The target is the HrpF protein: MSIAQISLPKGVGPHAEKLFDAITQASNADELNRAGGKAEGFVLGLESTKAIKSQVAESLYVAYDDAASQRAAELA

Starting antibody Fv, with VH and VL each numbered sequentially: VH: QITLKESGPTLVKPTQTLTLTCTVSGFSVAGMIANWIRQPPGKALEWLGVIYWNGDKDYNAAFMSRLTITKDNSKNQVVLTMNNMDPVDTATYYCARSTLLKRHRLLYYWGQGTLVTVSS VL: DIQMTQSPSSLSASVGDRVTITCKASQDISNKLAWYQQKPGKAPKLLIYDASRRRTGVPDRFSGSGYGTDFTFTISSLQPEDIATYFCQQYYSLPWTFGQGTKLEIK

Co-folded model of the target and the binder:
């Protein structure tokens, strides 16, 4: 459930972690949805500009979705 | 890891109500988006409906008049209820977890499936 | 409802062959198309999503392409373990709908 193991270009890692933390710390459904949307948009931008390969994008999407699912269970 | 297991196999008579449970291990159903899908013998898969983590539901219009999907958090189960069963409803029924985030609402995790036979 | 039509319904090929399966949507679904493998008695397994993105752990011989209404799934070099039924699914709009499947056999 961590993104620390995903190899990312320099400068990208801190932003990826900030987005991950926003998901895990969301206090309600609206915040969770917004945090998840921002994270998905970030990964899309990285992939579409070829800053990361498709397999790295897949790993990020999985990590963010796992975090969102775990937080959803905590809020329920 | 996360596993999903449908109850059954089940034999029901025409007009009876089907109840299937999907027991989830390794993950809380409270944060899960759960789908029911069926596959009649030799035919395409049919999506029946979904229950979201907040309890909202969407049903396939073809089945919505007789279909109910609920969660039982105390047993960590997703429950399918389908009224007025007919022999054409004979199929393998699957529960499946979809990804939570909207952009990638994908069916990543499937149960093994359970055969439901409807015959007189 | 968006109808998904697959071609062919069955296919027989030799180990090492290039296999191509097509899926056509009745309306534009952007890239919201997934491909699944289903072996007898087993649950479907997601291989490809967003038309062309392989799920982690899926071998490179599996690929997908397409956008809009016409989609292609390819196995570049068929292996004995690839015997299965393959089907597409759209997730552009509810209800989610599936192709009828393509049964792949080894000659």
């Amino acid at each position: 459930m961590s993104i620390a193991q995903i190899s990312l270009p320099k400068g990208v890692g801190p932003h990826a972690e900030k987005l991950f933390d926003a998901i895990t710390q969301a206090s309600n459904a609206d915040e969770l949805n917004r945090a998840g949307g921002k994270a998905e948009g970030f990964v899309l931008g990285l992939e579409s500009t070829k800053a990361i390969k498709s397999q790295v994008a897949e790993s990020l999407y999985v990590a963010y979705d796992d975090a969102a699912s775990q937080r959803a269970a905590e809020l329920a | 890891q996360i596993t999903l297991k449908e109850s059954g196999p089940t034999l029901v008579k025409p007009t009876q109500t089907l109840t299937l449970t999907c027991t989830v291990s390794g993950f809380s159903v409270a944060g899960m988006i759960a789908n029911w899908i069926r596959q009649p013998p030799g035919k395409a898969l049919e999506w029946l409906g979904v229950i979201y983590w907040n309890g909202d539901k969407d049903y396939n219009a073809a089945f919505m008049s007789r279909l109910t999907i609920t969660k039982d958090n105390s047993k960590n189960q997703v429950v399918l209820t389908m009224n007025n069963m007919d022999p054409v409803d004979t199929a393998t029924y699957y529960c499946a977890r979809s990804t939570l985030l909207k952009r990638h609402r994908l069916l990543y995790y499937w149960g093994q499936g359970t055969l439901v036979t409807v015959s007189s | 409802d968006i109808q998904m039509t697959q071609s062919p319904s069955s296919l027989s090929a030799s180990v090492g062959d290039r296999v191509t399966i097509t899926c056509k949507a009745s309306q534009d679904i952007s890239n919201k198309l997934a491909w699944y493998q289903q072996k007898p008695g087993k649950a479907p397994k997601l291989l490809i999503y967003d038309a062309s993105r392989r799920r982690t752990g899926v071998p490179d011989r599996f690929s997908g392409s397409g956008y809009g209404t016409d989609f292609t799934f390819t196995i570049s070099s068929l292996q004995p373990e690839d015997i299965a039924t393959y089907f597409c699914q759209q997730y552009y709009s509810l209800p989610w709908t599936f192709g009828q499947g393509t049964k792949l056999e080894i000659k």

No binding measurements enter this account; all structures and outcomes are computed predictions.

The first mutant is VH L101K + VL R53K. In the parent (the best design so far), VH L101 rests against target G36, E40, Y64, D65 and A68 and makes a backbone hydrogen bond to D65, while VL R53 forms a salt bridge with target E47. Next to the parent, the mutant is predicted to bind far worse. It cannot be placed reliably on HrpF, and this comparison does not separate the two mutations.

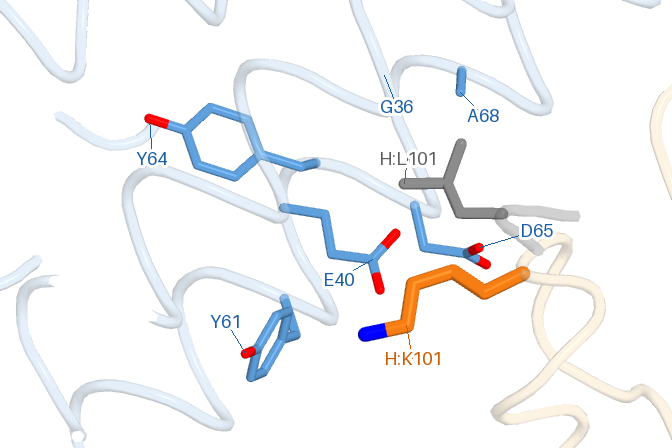
VH L101K, with the old side chain gray, the new one orange and target residues, including E40, Y64 and D65, blue. In every panel, a dashed line is a polar contact in that particular model; a bond that most other predictions lack is treated as absent in the text.

VH L101R alone replaces the same leucine between target G36, E40, Y64, D65 and A68. The computed effect on binding is strongly negative. Again no dependable binding mode emerges. Despite the nearby acids, this site probably suits a compact hydrophobic group better than a long cation, which is costly to bury.

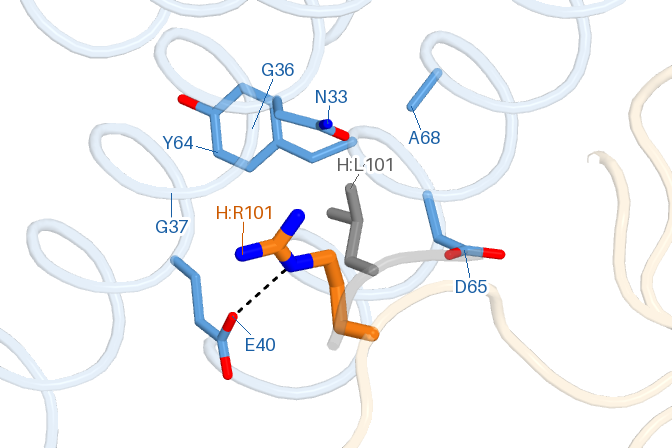
VH L101R among target G36, E40, Y64, D65 and A68.

VH G31W alters a CDR-H1 glycine that grazes target S69, A72 and A73. The mutant is a much weaker predicted hit than the parent. Its position on HrpF is uncertain; an indole may not fit so near the helix, or the loop may need glycine's flexibility.

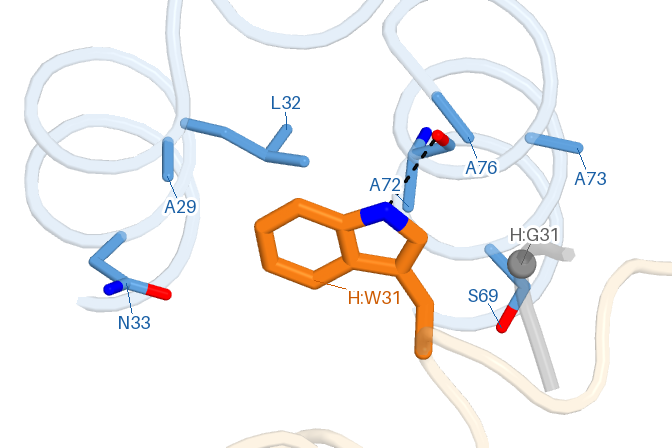
VH G31W near target S69, A72 and A73.

VH L100P changes a CDR-H3 leucine that lies against target A68 and S69 and hydrogen-bonds through its backbone to D65. Of the two designs, the parent is the better predicted binder. Proline still touches target D65 but loses the bond and the other contacts, and VH L101 leaves target A68. Proline's lack of an amide hydrogen is a likely cause.

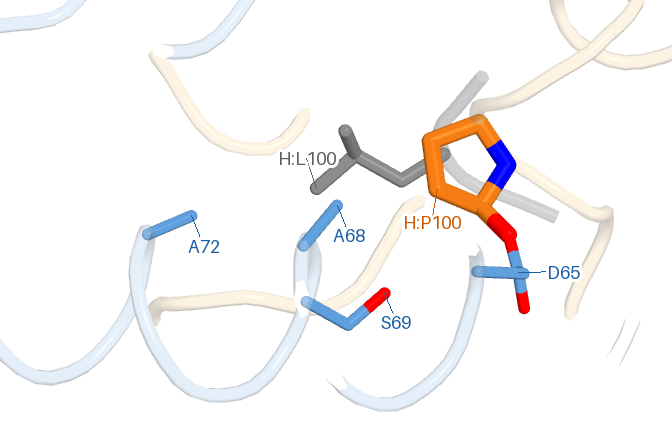
VH L100P beside target D65, A68 and S69.

VH L101F + VH R103S replaces both the leucine bonded to target D65 and an arginine lying against target E40 and L44. Compared with the parent, the mutant is expected to bind worse. The phenylalanine reaches target Y61 but loses A68 and the backbone bond to D65, while the serine hydrogen-bonds to target E40. The ring may displace the loop, although either mutation could be responsible.

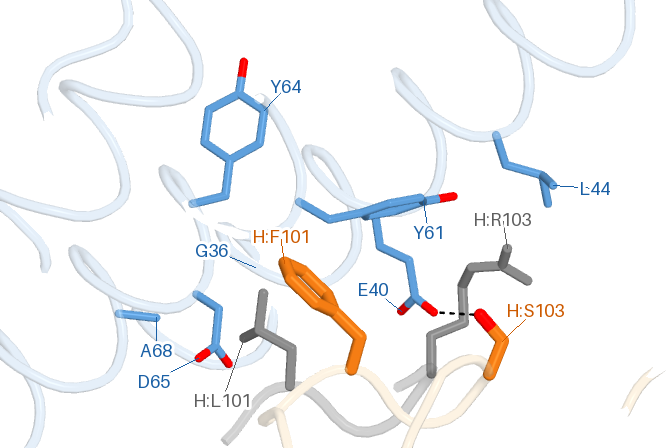
VH L101F + VH R103S with target E40, L44, Y61 and D65.

VH A30I enlarges an alanine in marginal contact with target A72, A73 and A76. The predicted effect on binding is negative. The modelled complex is too uncertain to assign contacts, but a branched side chain may crowd this end of the target helix.

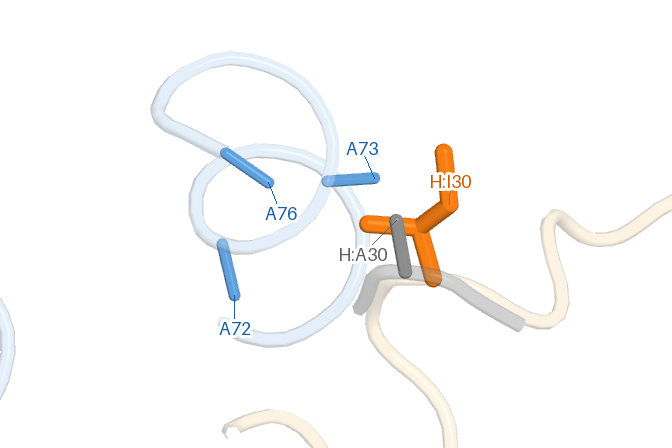
VH A30I facing target A72, A73 and A76.

VL T56N changes a CDR-L2 threonine that only brushes target Q55 and E58. The mutant is a stronger predicted hit and becomes the parent. Asparagine settles against both residues and hydrogen-bonds to the target Q55 backbone, to S59 and, through its own backbone, to E58. Target E58 also gains contact with VL R55 and loses its bond to VH Y108. The amide's reach and ability to donate and accept hydrogen bonds plausibly suit this polar patch.

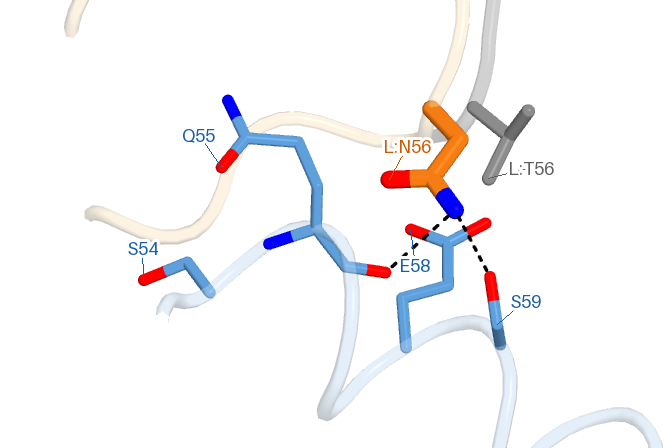
VL T56N with target Q55, E58 and S59.

VH R103W + VL R54H replaces two arginines. In the new parent, the first touches target E40 and hydrogen-bonds to Y61, and the second scarcely reaches target E58. Between parent and mutant, the prediction favors the parent. The tryptophan lies against target E58, Y61 and V62, while the histidine stays peripheral. Losing the contact with target E40 may matter, but neither mutation is tested alone.

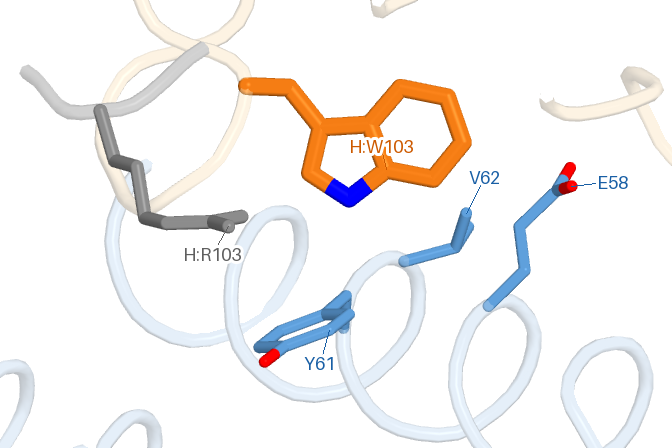
VH R103W near target E58, Y61 and V62, with the old binder superposed on the new pose.

VH T99G removes a side chain that rests on target D65. The mutant is predicted to bind about as well as the parent, which is kept. Glycine retains little contact, but VH H104 now meets target D65 and VH R103 gains a backbone bond to target E40. These adjustments may offset the loss.

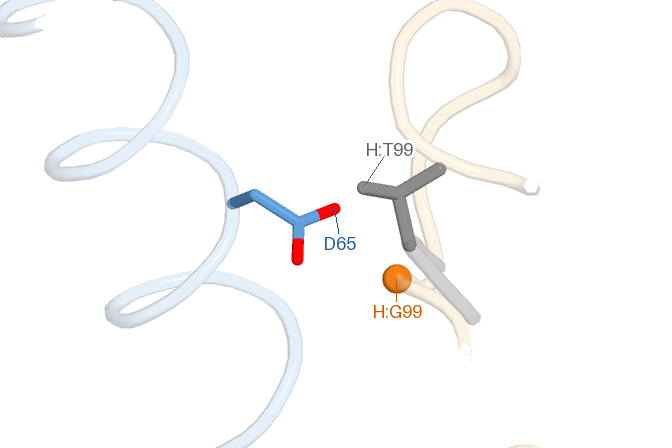
VH T99G beside target D65.

VL Y49D changes a framework tyrosine that leans on target E58 and hydrogen-bonds to it. The modelled effect on binding is negative. Aspartate makes no lasting contact with HrpF, although VL R55 gains a salt bridge to target E58. The shorter side chain probably cannot reach the glutamate, and its charge would repel it.

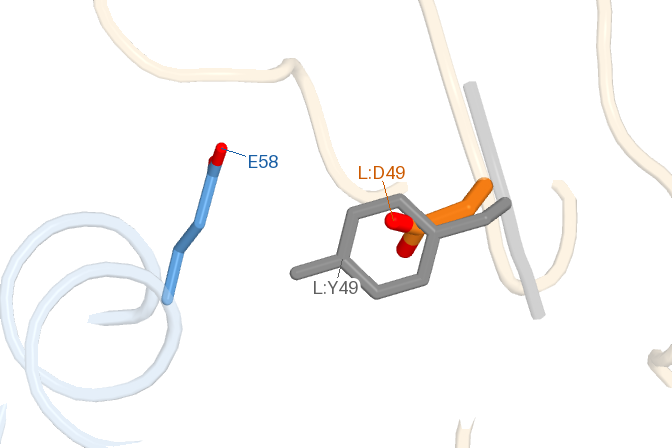
VL Y49D opposite target E58.

VH A30M + VL R53L alters an alanine that now sits against target A73 and the arginine paired with target E47. This mutant is a far weaker computed hit than the parent. Methionine extends to target A76, leucine gives up the salt bridge, and VH W53 and VH L101 lose target L32 and G36, respectively. Crowding, the lost charge pair or both could account for the result.

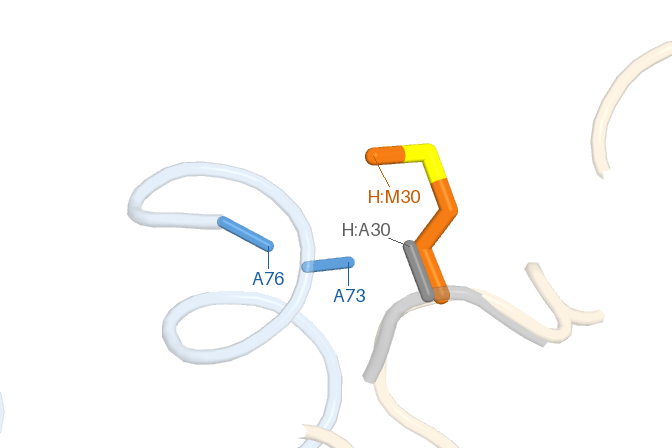
VH A30M beside target A73 and A76.

VH R97L replaces an arginine that forms salt bridges with target D65 and D66 and a hydrogen bond with S69. Of the two, the parent is by far the better predicted binder. No reliable arrangement is found for the mutant. Leucine can supply none of these polar interactions, which suggests that they anchor CDR-H3.

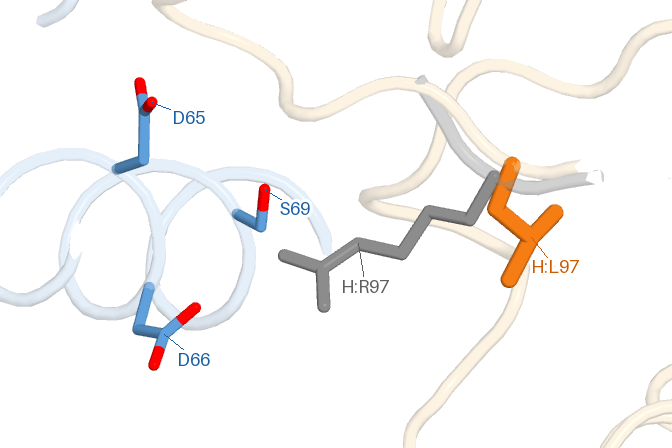
VH R97L with target D65, D66 and S69.

VL R55K exchanges an arginine lying against target E58 for another cation. Beside the parent, the mutant is expected to bind about equally well, and the parent is retained. Lysine only skims the glutamate, so close contact from this position appears dispensable.

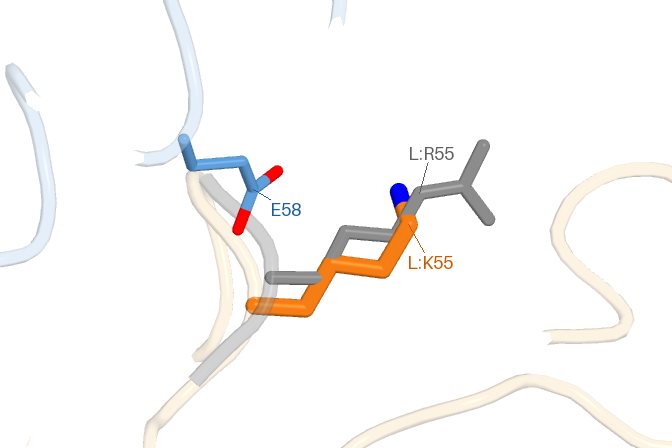
VL R55K near target E58.

VL R55Y puts an aromatic ring in place of that arginine next to target E58. The predicted effect is negative. Tyrosine makes only glancing contact with target E58 and V62. Among other shifts, VH R97 loses its salt bridge to target D65 and VL N56 its bond to target Q55. The ring's bulk or lack of charge may unsettle the wider interface.

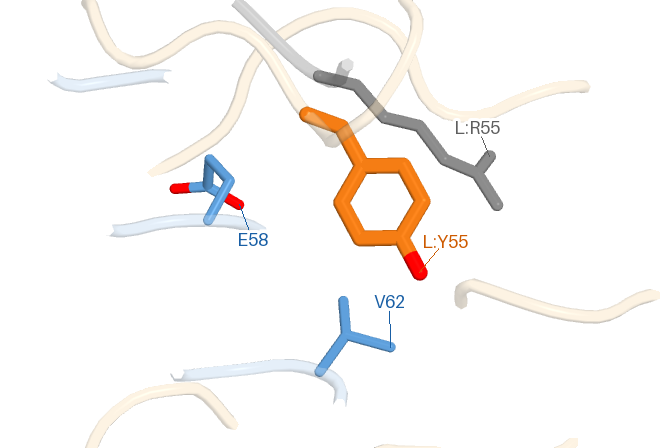
VL R55Y near target E58 and V62.

VL R53H changes the arginine that forms a salt bridge with target E47. The mutant is predicted to be a comparable hit to the parent and is not carried forward. Histidine hydrogen-bonds to the same glutamate, so a polar contact apparently can stand in for the charge pair.

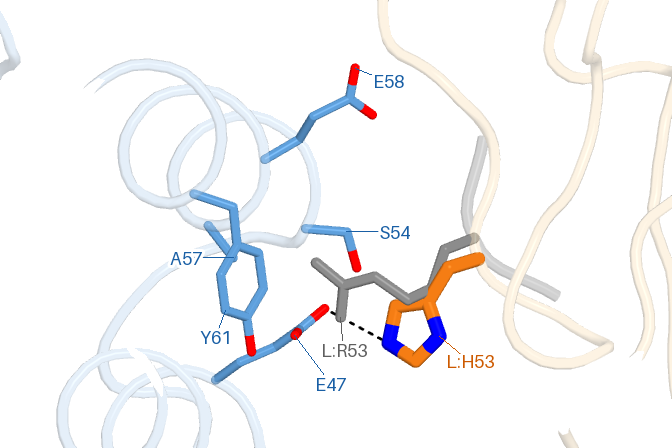
VL R53H with target E47, E58 and Y61.

VL N56Y replaces the asparagine bonded to target Q55, E58 and S59. Of parent and mutant, the better modelled binder is the parent. Tyrosine keeps contact with target E58 but none of those hydrogen bonds, although VH Y108 regains its own bond to that glutamate. This supports the inference that asparagine helps through polar fit more than size.

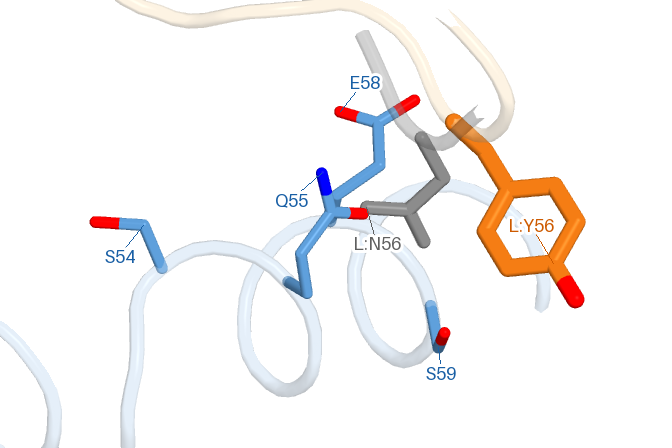
VL N56Y with target Q55, E58 and S59.

VH Y108M + VL R55K changes a tyrosine resting on target V62 and the arginine against target E58. Next to the parent, the mutant is predicted to bind better, and both mutations are kept. Each new residue touches its partner only lightly, and VH W53 loses contact with target L32. Because VL R55K alone is neutral in the same parent, the gain probably comes from VH Y108M, by itself or together with the lysine. The contacts do not explain the improvement.

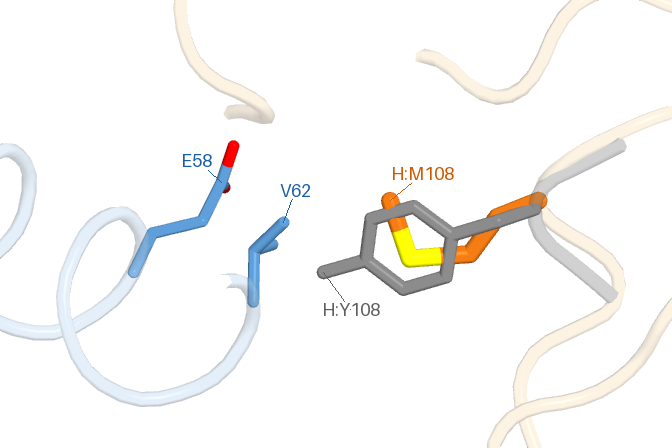
VH Y108M near target E58 and V62.

The best design overall is VH Y108M + VL R55K + VL T56N: VH: QITLKESGPTLVKPTQTLTLTCTVSGFSVAGMIANWIRQPPGKALEWLGVIYWNGDKDYNAAFMSRLTITKDNSKNQVVLTMNNMDPVDTATYYCARSTLLKRHRLLMYWGQGTLVTVSS VL: DIQMTQSPSSLSASVGDRVTITCKASQDISNKLAWYQQKPGKAPKLLIYDASRRKNGVPDRFSGSGYGTDFTFTISSLQPEDIATYFCQQYYSLPWTFGQGTKLEIK

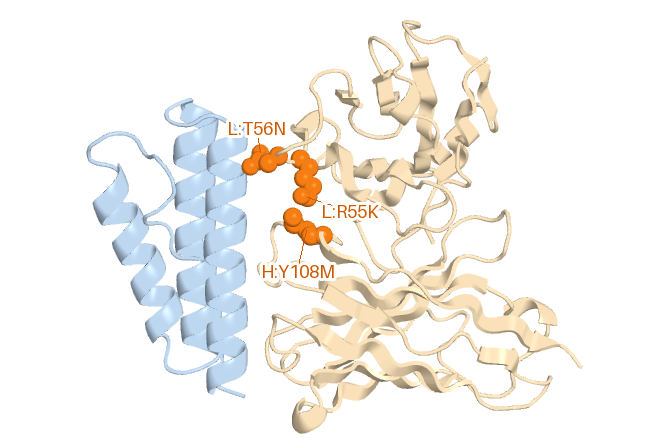
The final complex, with HrpF pale blue, the binder pale orange and side chains that differ from the start as orange spheres.

This design is predicted to bind far better than the starting Fv, with moderate confidence in its modelled interface. The predictions favor CDR-H3 anchored around target D65: arginine at VH 97 to pair with target D65 and D66, backbone hydrogen bonds from VH 100 and 101, and leucine at VH 101 between target G36, Y64 and A68. Around target E58 they favor hydrogen-bonding partners, namely tyrosine at VL 49 and asparagine at VL 56. Arginine or histidine at VL 53 serves target E47, and arginine or lysine suits VL 55. Methionine is preferred at VH 108, at least alongside that lysine, and VH 99 tolerates glycine.

The predictions argue against a cation at VH 101, proline at VH 100, leucine at VH 97 and an acid at VL 49. They also disfavor aromatic rings at VL 55 and 56, and added bulk at VH 30 and 31, where small residues appear to fit best against the target's alanines.